# Designing an antibody Fv against a bacterial Pleckstrin homology domain-containing protein

The target is a bacterial Pleckstrin homology domain-containing protein from Actinomycetes, possibly a single domain of it: MALAETTPAALVIRLEGLRRTFGRRRPLTIPWANVQQVYADERVARAYPGARWGVATHFPGVITLGSFRRAGRRTFWDVRDPARAIVVELSGEKYDRLVLEVADPARTLAAIEGARR

The starting Fv, with heavy (HC) and light (LC) chains each numbered sequentially: VH: QVQLQESGPGLVKPSETLSLTCTVSGGSVSSEDYLWGWIRQPPGKGLEWIGSIIKGVPPFYNPSLKSRVTISVDTSKNQFSLKMNSMTAADTAVYYCARLRNMYDDDTGDPLGWTFDYWGQGTLVTVSS VL: QSALTQPPSVSGAPGQRVAISCTGSSANIYYGYGFHWYQQLPRTAPKLLIYGNDKRPSGVPDRFSGSQSGTSASLVITGLQPEDEADYFCQSWDYSHSAWVFGTGTKVTVL

Co-folded model of the target and the binder:
């Protein structure tokens, strides 16, 4: 699962294991100005992610992992259980959207909303 | 250092199934850090990726070969394997196993793409009646 | 397009410079992934020579260098030596086919 942490200046996304192997080695640090929206939506997390852009896999009902591209939008996915996924909408970043499985979506969303100004 | 060694038959009859095994030493096929792959090279010609596997993810296959290729891993023997159905003379090639590594920019941590950083010595497979 | 296009051969005298082109398409231009190069000596497996367009693994001499411009990559060998006579392949990801693709290969001949 992904770890979403907050600092006064930024949202920090850490990837480990397979997620790091298919994503990036260092934490993704996103200035709050670049975070447009964060929410949970199981329908979005189950959706077709687009064409595999990097090395990635999408088996409906099983796993969506890696980088995808659809209609010019670039997305990163780390989802086995869509009910535990959060969606992070971005601007000014390499990705336009992150769809990330976290341990507790409600707690994670509350922490992110509390840290955003 | 990781080492890879292909094993299997050097001669396959047309329409039959090729079965090759790659034995890994100095590393683990169950590592979450690497893909394990098969590549072939017809005599005097270029390289073609066949497919690759990493534990916990469905195998990745070259779309042009996907209908007749199966790649699997045996963690107890530290091996991964290739099966290719319906062999023809056009499938005559040297078959390599290799490790794939996603390379990263040391400064940014951004991925630079996957390389085949260690290769077996290759095994010639001839398809002939 | 399923393969990267390379010239079939290039040649040079010892000490000279040769360049090998690798022509891709927009399908090879994606998300930070670079072009990679392999050297294949006669009757041996390929060996990683350049990764991420321009980076050398440990043990690769600095007379080997790489670059990328647009949808193409280039490998340059300066100070050409007899042991550089080999086949050279570029490699990239093709996101439209979701496949790793190799170049058609270039034989370098040292005169």
């Amino acid at each position: 699962m992904a770890l979403a942490e907050t600092t006064p200046a930024a949202l920090v996304i850490r990837l480990e294991g397979l997620r790091r192997t298919f994503g990036r080695r260092r934490p993704l640090t996103i200035p709050w100005a670049n975070v447009q929206q964060v929410y949970a939506d199981e329908r979005v997390a189950r959706a077709y992610p687009g064409a595999r852009w990097g090395v990635a896999t999408h088996f409906p009902g099983v796993i969506t992992l890696g980088s995808f591209r659809r209609a010019g939008r670039r997305t990163f996915w780390d989802v086995r259980d869509p009910a535990r996924a959060i969606v992070v909408e971005l601007s000014g970043e390499k990705y336009d959207r992150l769809v990330l499985e976290v341990a507790d979506p409600a707690r994670t969303l509350a922490a992110i909303e509390g840290a955003r100004r | 250092q990781v080492q890879l060694q292909e094993s299997g038959p050097g001669l396959v009859k047309p329409s039959e199934t090729l079965s090759l095994t790659c034995t890994v030493s100095g590393g683990s096929v169950s590592s979450e850090d690497y893909l394990w792959g098969w590549i072939r090279q017809p005599p005097g010609k270029g390289l073609e990726w066949i497919g690759s596997i990493i534990k916990g993810v469905p195998p990745f296959y070259n779309p042009s070969l996907k209908s007749r290729v199966t790649i699997s891993v045996d963690t107890s023997k530290n091996q991964f394997s290739l099966k290719m159905n319906s062999m023809t003379a056009a499938d005559t090639a040297v078959y390599y196993c290799a490790r794939l590594r996603n390379m990263y920019d040391d400064d940014t941590g951004d991925p630079l793409g996957w390389t085949f950083d260690y290769w077996g010595q290759g095994t010639l497979v001839t398809v002939s009646s | 397009q399923s393969a990267l296009t390379q010239p079939p051969s290039v040649s040079g005298a010892p000490g000279q410079r040769v360049a090998i082109s690798c022509t891709g398409s927009s399908a090879n231009i994606y998300y930070g992934y670079g072009f990679h190069w392999y050297q294949q000596l006669p009757r041996t497996a390929p060996k990683l020579l350049i990764y991420g367009n321009d980076k050398r693994p440990s043990g690769v001499p600095d007379r080997f260098s790489g670059s990328q411009s647009g949808t193409s990559a280039s490998l340059v060998i300066t100070g050409l030596q007899p042991e550089d006579e080999a086949d050279y392949f570029c490699q990239s990801w093709d996101y439209s086919h979701s496949a790793w693709v190799f170049g058609t290969g270039t034989k370098v001949t040292v005169l």

All structures and binding changes here are computed predictions, and none has been checked by experiment.

Variant 1. Would HC F60I with HC N102Y make this antibody better or worse at binding? Prediction: Much worse, so the starting design remains the parent sequence. HC Phe60, in CDR-H2, rests against target Phe22, Val55, Ala56 and Thr57, while HC Asn102, in CDR-H3, hydrogen bonds to the backbone of target Thr21. The variant has no reliable pose. Isoleucine may cover that patch less well than a flat ring, or tyrosine may be too large at 102.

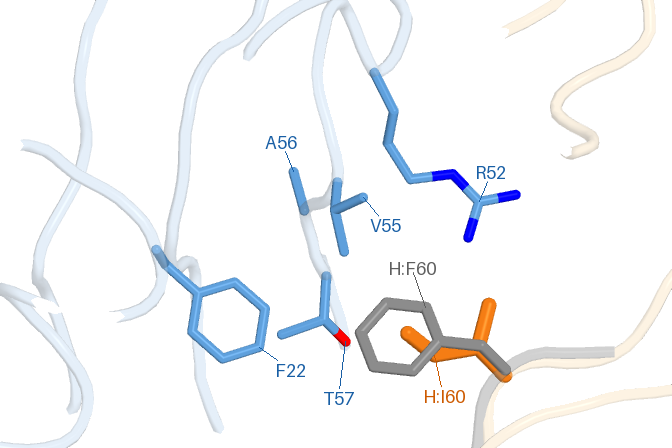
HC F60I overlaid on the parent pose near target Phe22, Val55 and Thr57, with the old side chain gray, the new one orange and target residues blue. Each close-up shows one of several predicted models, with close polar atoms joined by dashes; the text goes by what most predictions agree on, which may be fewer bonds.

Variant 2. Is HC P58G with LC Y31E worth making? Prediction: Probably not; binding is expected to fall. HC Pro58 touches target Phe59 and Ile63. LC Tyr31, in CDR-L1, lies against target Trp53 and Tyr95 and hydrogen bonds to the latter. The new contacts are uncertain, but both replacements take a ring away from aromatic neighbours, which plausibly costs packing.

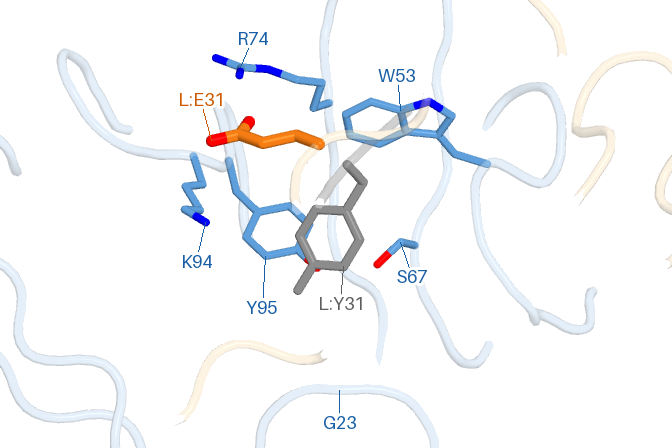
LC Y31E overlaid on the parent pose, with target Trp53, Lys94 and Tyr95.

Variant 3. What do HC G56D and LC Y95P do to affinity? Prediction: They reduce it sharply. The backbone of HC Gly56 hydrogen bonds to target Arg80, and LC Tyr95, in CDR-L3, leans on target Trp53. The variant cannot be placed with confidence. Aspartate near arginine sounds attractive, but losing a glycine or adding a proline restricts the shapes a loop can take, and the tyrosine ring is gone too.

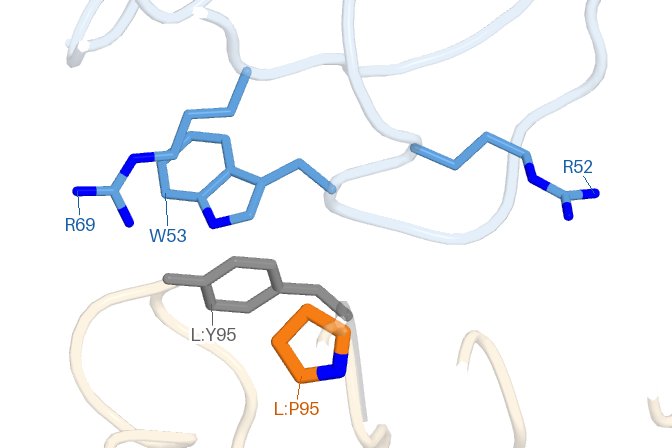
LC Y95P on the parent pose, beside target Arg52, Trp53 and Arg69.

Variant 4. Does the variant with HC F60A and HC D106G outperform the parent sequence? Prediction: No, it falls far short. HC Asp106 contacts target Arg26 through its backbone, which glycine could in principle still do. Alanine, however, offers only a methyl group where HC Phe60 spans the patch around target Phe22 and Val55. Without a dependable pose, a cavity there and a looser CDR-H3 are both possible causes.

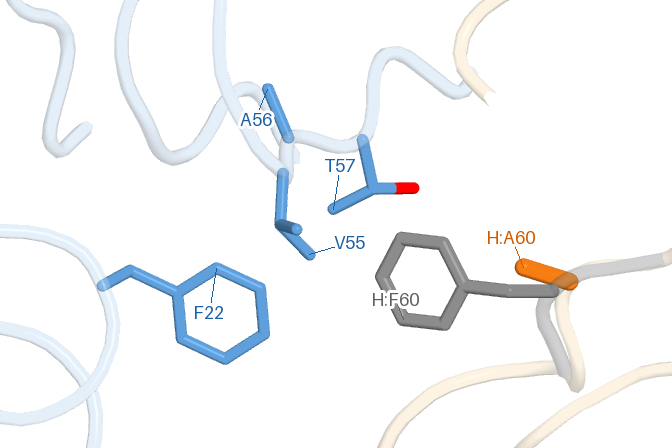
HC F60A on the parent pose, facing target Phe22, Val55, Ala56 and Thr57.

Variant 5. What consequence do HC D33G and HC G109A have for binding? Prediction: It becomes much weaker. HC Asp33, in CDR-H1, forms a salt bridge with target Arg20, and HC Gly109, in CDR-H3, shares a backbone hydrogen bond with target Arg25. No convincing complex emerges. Glycine at 33 removes a charge and may loosen its loop, while alanine at 109 could disturb the backbone pairing.

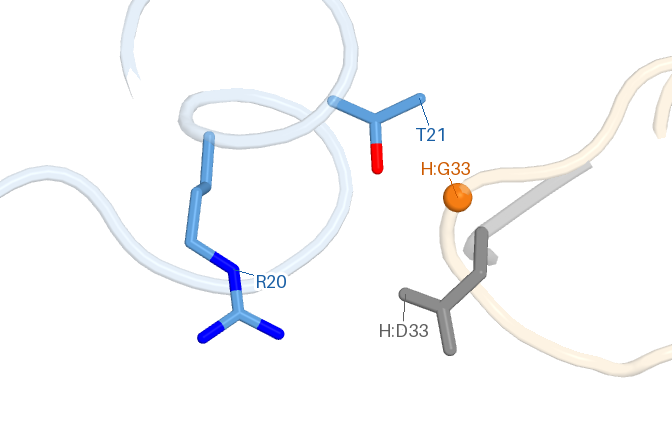
HC D33G on the parent pose, next to target Arg20 and Thr21.

Variant 6. Would HC T108K with LC Y30I help or hurt binding? Prediction: They hurt it, and the parent sequence is still the starting design. The backbone of HC Thr108 hydrogen bonds to target Arg24, and LC Tyr30 touches target Trp53. The variant's pose is uncertain, but lysine brings positive charge toward a run of arginines, and isoleucine may suit the tryptophan less well than a ring does.

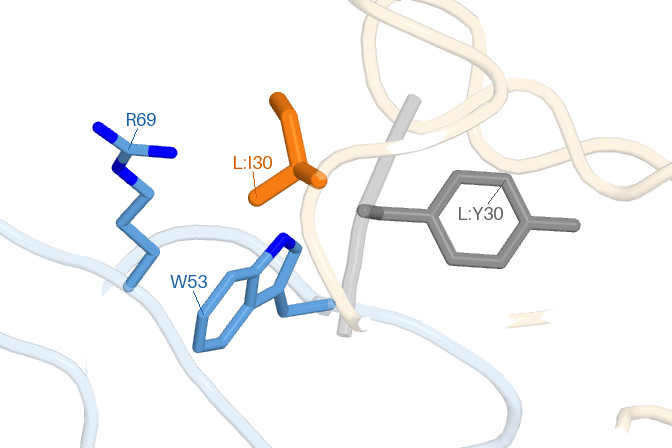
LC Y30I beside target Trp53 and Arg69.

Variant 7. How about HC G109N with LC W93Y: worth it? Prediction: Probably, yes. A gain in binding is expected, and this becomes the parent sequence. Where HC Gly109 offers only a backbone bond to target Arg25, asparagine hydrogen bonds to the backbones of target Arg25 and Arg26 and nestles against Arg24 and Arg26. Its own backbone bonds to Arg24, as HC Thr108 ceases to, and HC Asn102 and Tyr104 gain bonds to the same loop. LC Tyr93 keeps the tryptophan's contacts with target Gly54 and Val55. The contacts point to the asparagine, though neither replacement is tested alone.

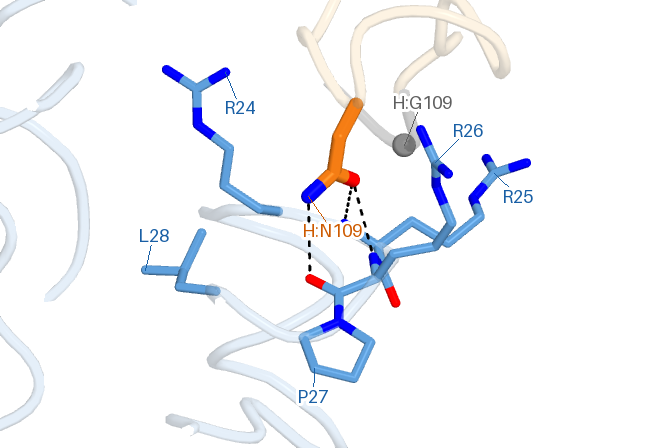
HC G109N alongside target Arg24, Arg25 and Arg26.

Variant 8. What happens to affinity with HC D110W and LC S98W? Prediction: It drops steeply. HC Asp110 forms salt bridges with target Arg24 and Lys94, whereas LC Ser98 only grazes target Arg52. The variant has no trustworthy pose. Tryptophan cannot replace those charge pairs, and its bulk may be hard to accommodate at either site.

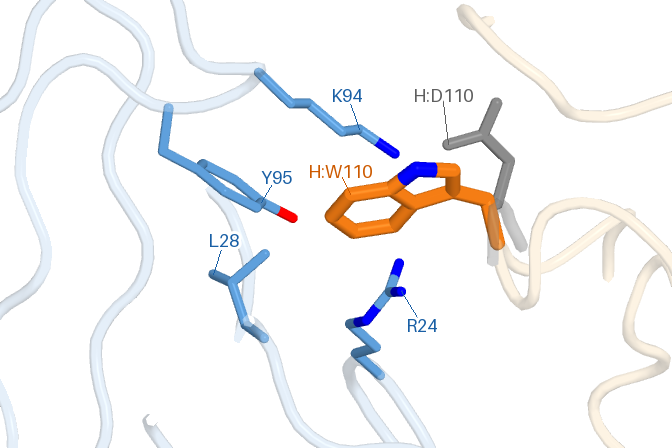
HC D110W among target Arg24, Leu28, Lys94 and Tyr95.

Variant 9. Does HC F60L with LC W100Y bind better than the parent sequence? Prediction: No, far worse. HC Phe60 and LC Trp100 both press on target Val55, and the phenylalanine also reaches target Phe22, Ala56 and Thr57. The replacements look conservative, yet each shrinks a side chain on the same hydrophobic patch. Poorer coverage is a reasonable guess, as the new contacts are unresolved.

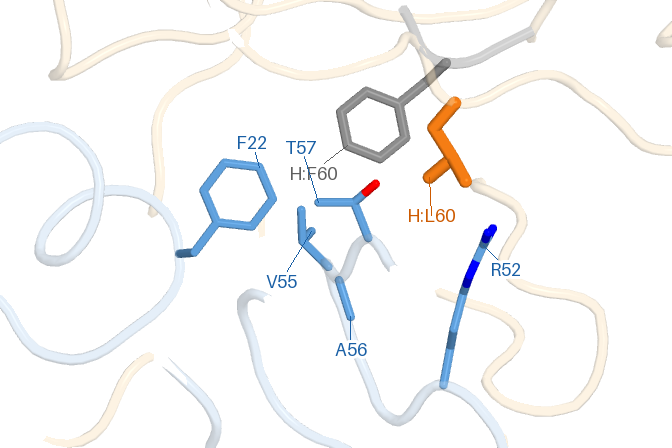
HC F60L facing target Phe22, Val55, Ala56 and Thr57.

Variant 10. How do HC D107N and HC D110V affect binding? Prediction: It weakens greatly. HC Asp107 bonds to target Arg26 through its backbone, and HC Asp110 pairs with target Arg24 and Lys94. No firm pose is found, but both replacements strip negative charge from CDR-H3, which probably suits this basic surface poorly.

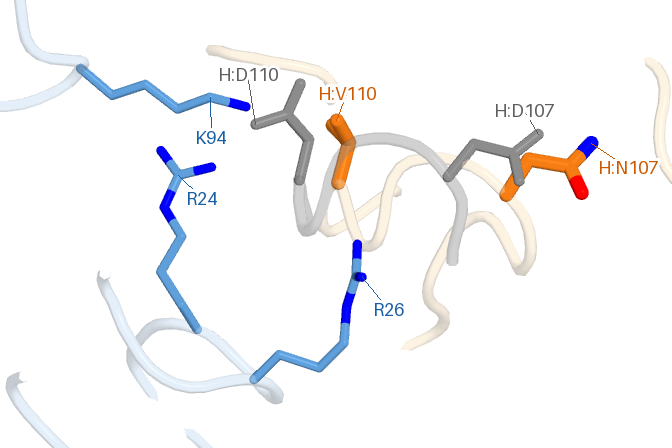
HC D110V and D107N on the parent pose, with target Arg24, Arg26 and Lys94.

Variant 11. Would binding be better or worse with HC I54D and HC W114K? Prediction: Far worse. HC Ile54, in CDR-H2, sits against target Leu18 and Phe22 on a helix, and HC Trp114, in CDR-H3, covers target Thr21 and Val55. The variant's placement is unclear. Burying charges against these largely nonpolar surfaces is likely to be costly, since they must shed water with little in return.

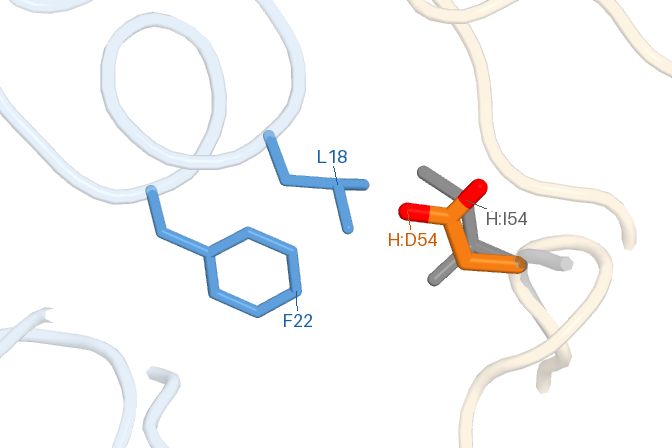
HC I54D on the parent pose, beside target Leu18 and Phe22.

Variant 12. Is it worth trying HC D33E with LC Y30W? Prediction: Probably, yes. Binding is expected to improve, and both replacements join the parent sequence. LC Tyr30 has no consistent target contact by this stage, whereas the larger tryptophan reaches target Trp53. HC Glu33 loses the aspartate's salt bridge to target Arg20 and only brushes Thr21. The added aromatic packing may outweigh that loss, though the two effects are not separated.

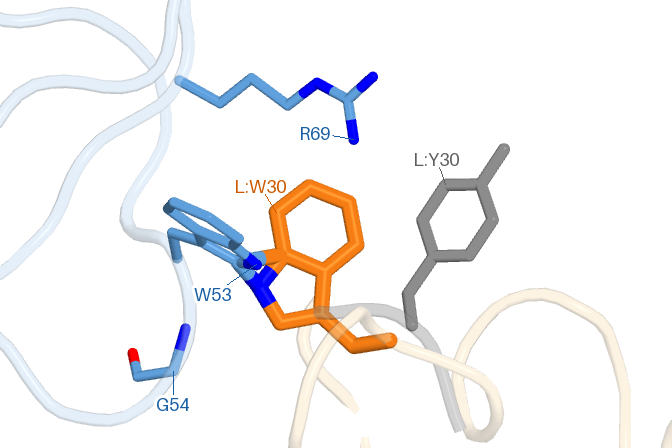
LC Y30W near target Trp53, Gly54 and Arg69.

Variant 13. What do HC I54F and LC S98R do to affinity? Prediction: They lower it a great deal. HC Ile54 fits against target Leu18 and Phe22, and in this parent LC Ser98 hydrogen bonds to target Arg52. With no reliable structure to inspect, two explanations remain: phenylalanine may be the wrong shape for the helix, and arginine may repel target Arg52.

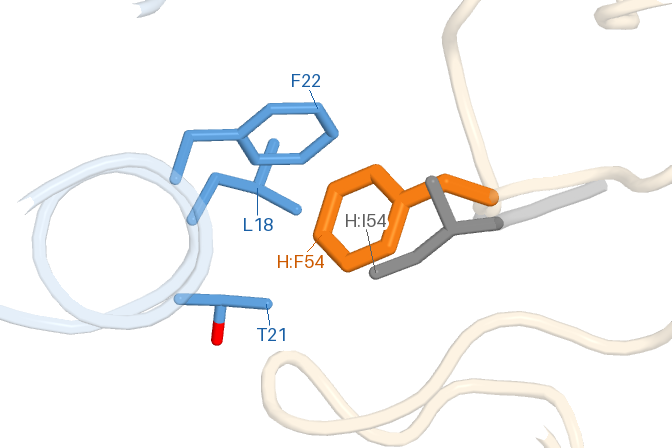
HC I54F on the parent pose, with target Leu18, Thr21 and Phe22.

Variant 14. Does the variant with HC N109G and LC W30Y outperform the parent sequence? Prediction: No, it underperforms badly. Glycine gives up the asparagine's hydrogen bonds and packing along target Arg24 to Arg26, leaving only faint contact, and HC Asn102, Tyr104 and Thr108 lose contacts too. LC Tyr30 still meets target Trp53 as the tryptophan does, so position 109 looks the likelier cause.

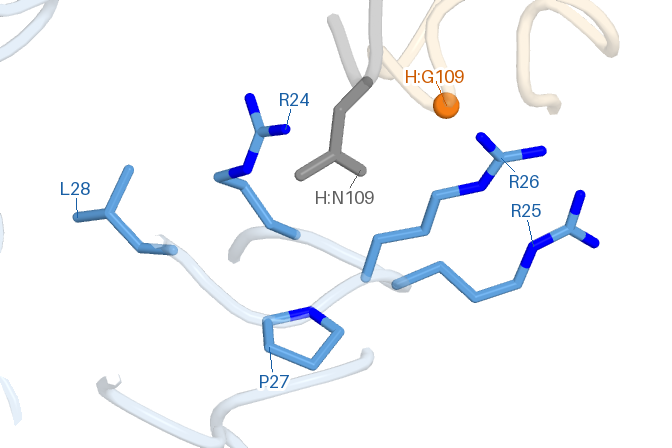
HC N109G alongside target Arg24, Arg25 and Arg26.

Variant 15. What consequence do LC Y93W and LC H97R have for binding? Prediction: It becomes stronger, and this is the new parent sequence. LC Tyr93 touches target Gly54 and Val55; in a shifted pose, the restored tryptophan lies along Arg52, Trp53 and Gly54 and hydrogen bonds to the Arg52 backbone. Neither residue at LC 97 makes lasting contact. HC Leu35 now reaches target Val55, and HC Tyr104 and Asn109 gain bonds to target Arg25, while HC Glu32, Ile54 and Val57 lose some packing. Since variant 7 improves with the opposite replacement at 93, the preferred ring may depend on the surrounding sequence.

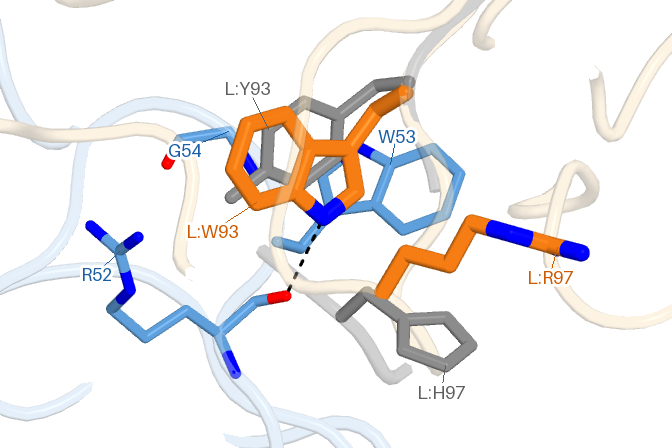
LC Y93W and H97R with target Arg52, Trp53 and Gly54, the old binder overlaid on the new pose.

Variant 16. Would LC Y95R with LC S98G be worthwhile? Prediction: Probably not; a large fall in binding is expected. LC Tyr95 now rests on target Ala51, Trp53 and Arg69, whereas arginine merely skims Trp53 and brings a like charge toward Arg69. Serine and glycine at LC 98 both hardly reach target Arg52. CDR-H2 regains some packing, but HC Asn109, LC Ile29 and LC Trp30 lose contacts. The missing tyrosine ring is the more evident explanation.

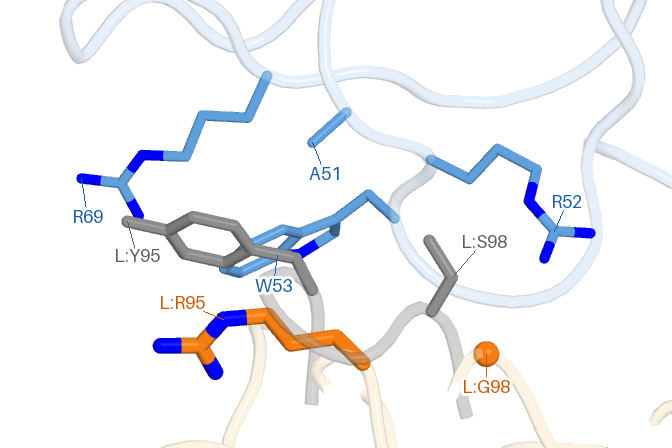
LC Y95R and S98G near target Ala51, Arg52, Trp53 and Arg69.

Variant 17. On this newer parent sequence, is HC N109G with LC W30Y worth it? Prediction: Probably not; binding is again expected to fall sharply. Glycine loses the asparagine's hydrogen bond to target Arg25 and most of its contact with Arg26. HC Tyr104 also loses its bond to the Arg25 backbone, and HC Arg101 ends up close to that like-charged residue. LC Tyr30 keeps most of the tryptophan's packing and bonds to the backbone of target Phe68, so suspicion again falls on position 109.

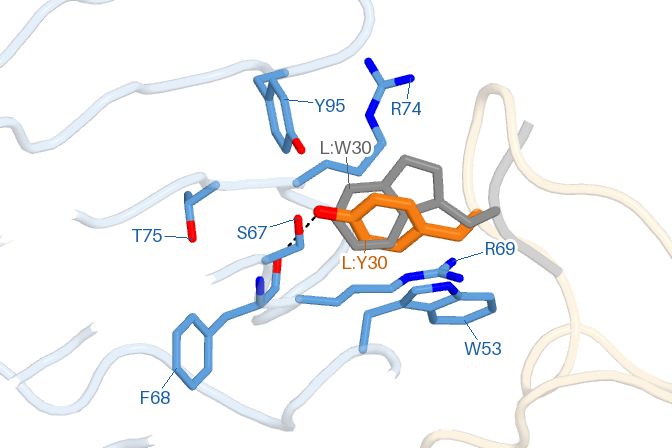
LC W30Y among target Trp53, Ser67, Phe68, Arg69, Arg74 and Tyr95.

The best design is variant 15, which carries HC D33E, HC G109N, LC Y30W and LC H97R. It is predicted to bind far better than the start, with a confidently modelled interface.

Its sequence: VH: QVQLQESGPGLVKPSETLSLTCTVSGGSVSSEEYLWGWIRQPPGKGLEWIGSIIKGVPPFYNPSLKSRVTISVDTSKNQFSLKMNSMTAADTAVYYCARLRNMYDDDTNDPLGWTFDYWGQGTLVTVSS VL: QSALTQPPSVSGAPGQRVAISCTGSSANIWYGYGFHWYQQLPRTAPKLLIYGNDKRPSGVPDRFSGSQSGTSASLVITGLQPEDEADYFCQSWDYSRSAWVFGTGTKVTVL

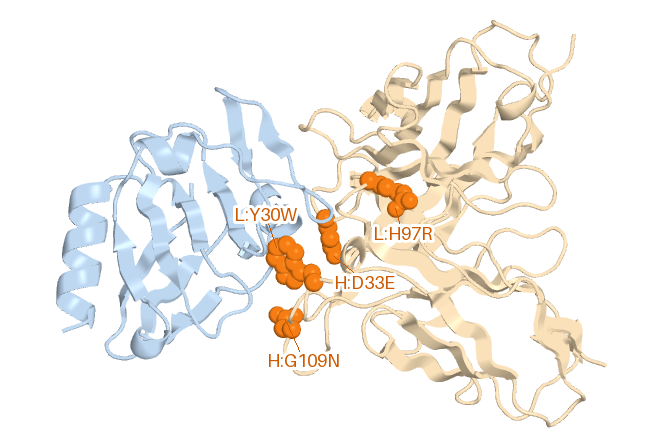
The final complex, with the target pale blue, the binder pale orange and side chains that differ from the start as orange spheres.

What does this target want from a binder? Every variant pairs two replacements, so lessons about single positions are inferences. Along the basic loop from target Arg24 to Arg26, the predictions favor hydrogen bonding and negative charge from CDR-H3: asparagine at HC 109, supported by HC Tyr104, and aspartate at HC 110 to pair with target Arg24 and Lys94.

Over target Leu18, Phe22 and Val55, they favor closely fitting hydrophobic side chains: HC Ile54, HC Phe60, HC Trp114 and LC Trp100. Shape seems to matter, because even variants with leucine or isoleucine at HC 60, or phenylalanine at HC 54, fare poorly. Around target Trp53, they favor aromatic rings, with tryptophan at LC 30, tyrosine at LC 95 and, in the final pose, tryptophan at LC 93.

The predictions argue against shrinking the rings at HC 60 and LC 95, putting charges on the hydrophobic patch, or making CDR-H3 less acidic. LC Ser98 also deserves caution, since every variant that replaces it fares much worse, though always alongside another plausible cause.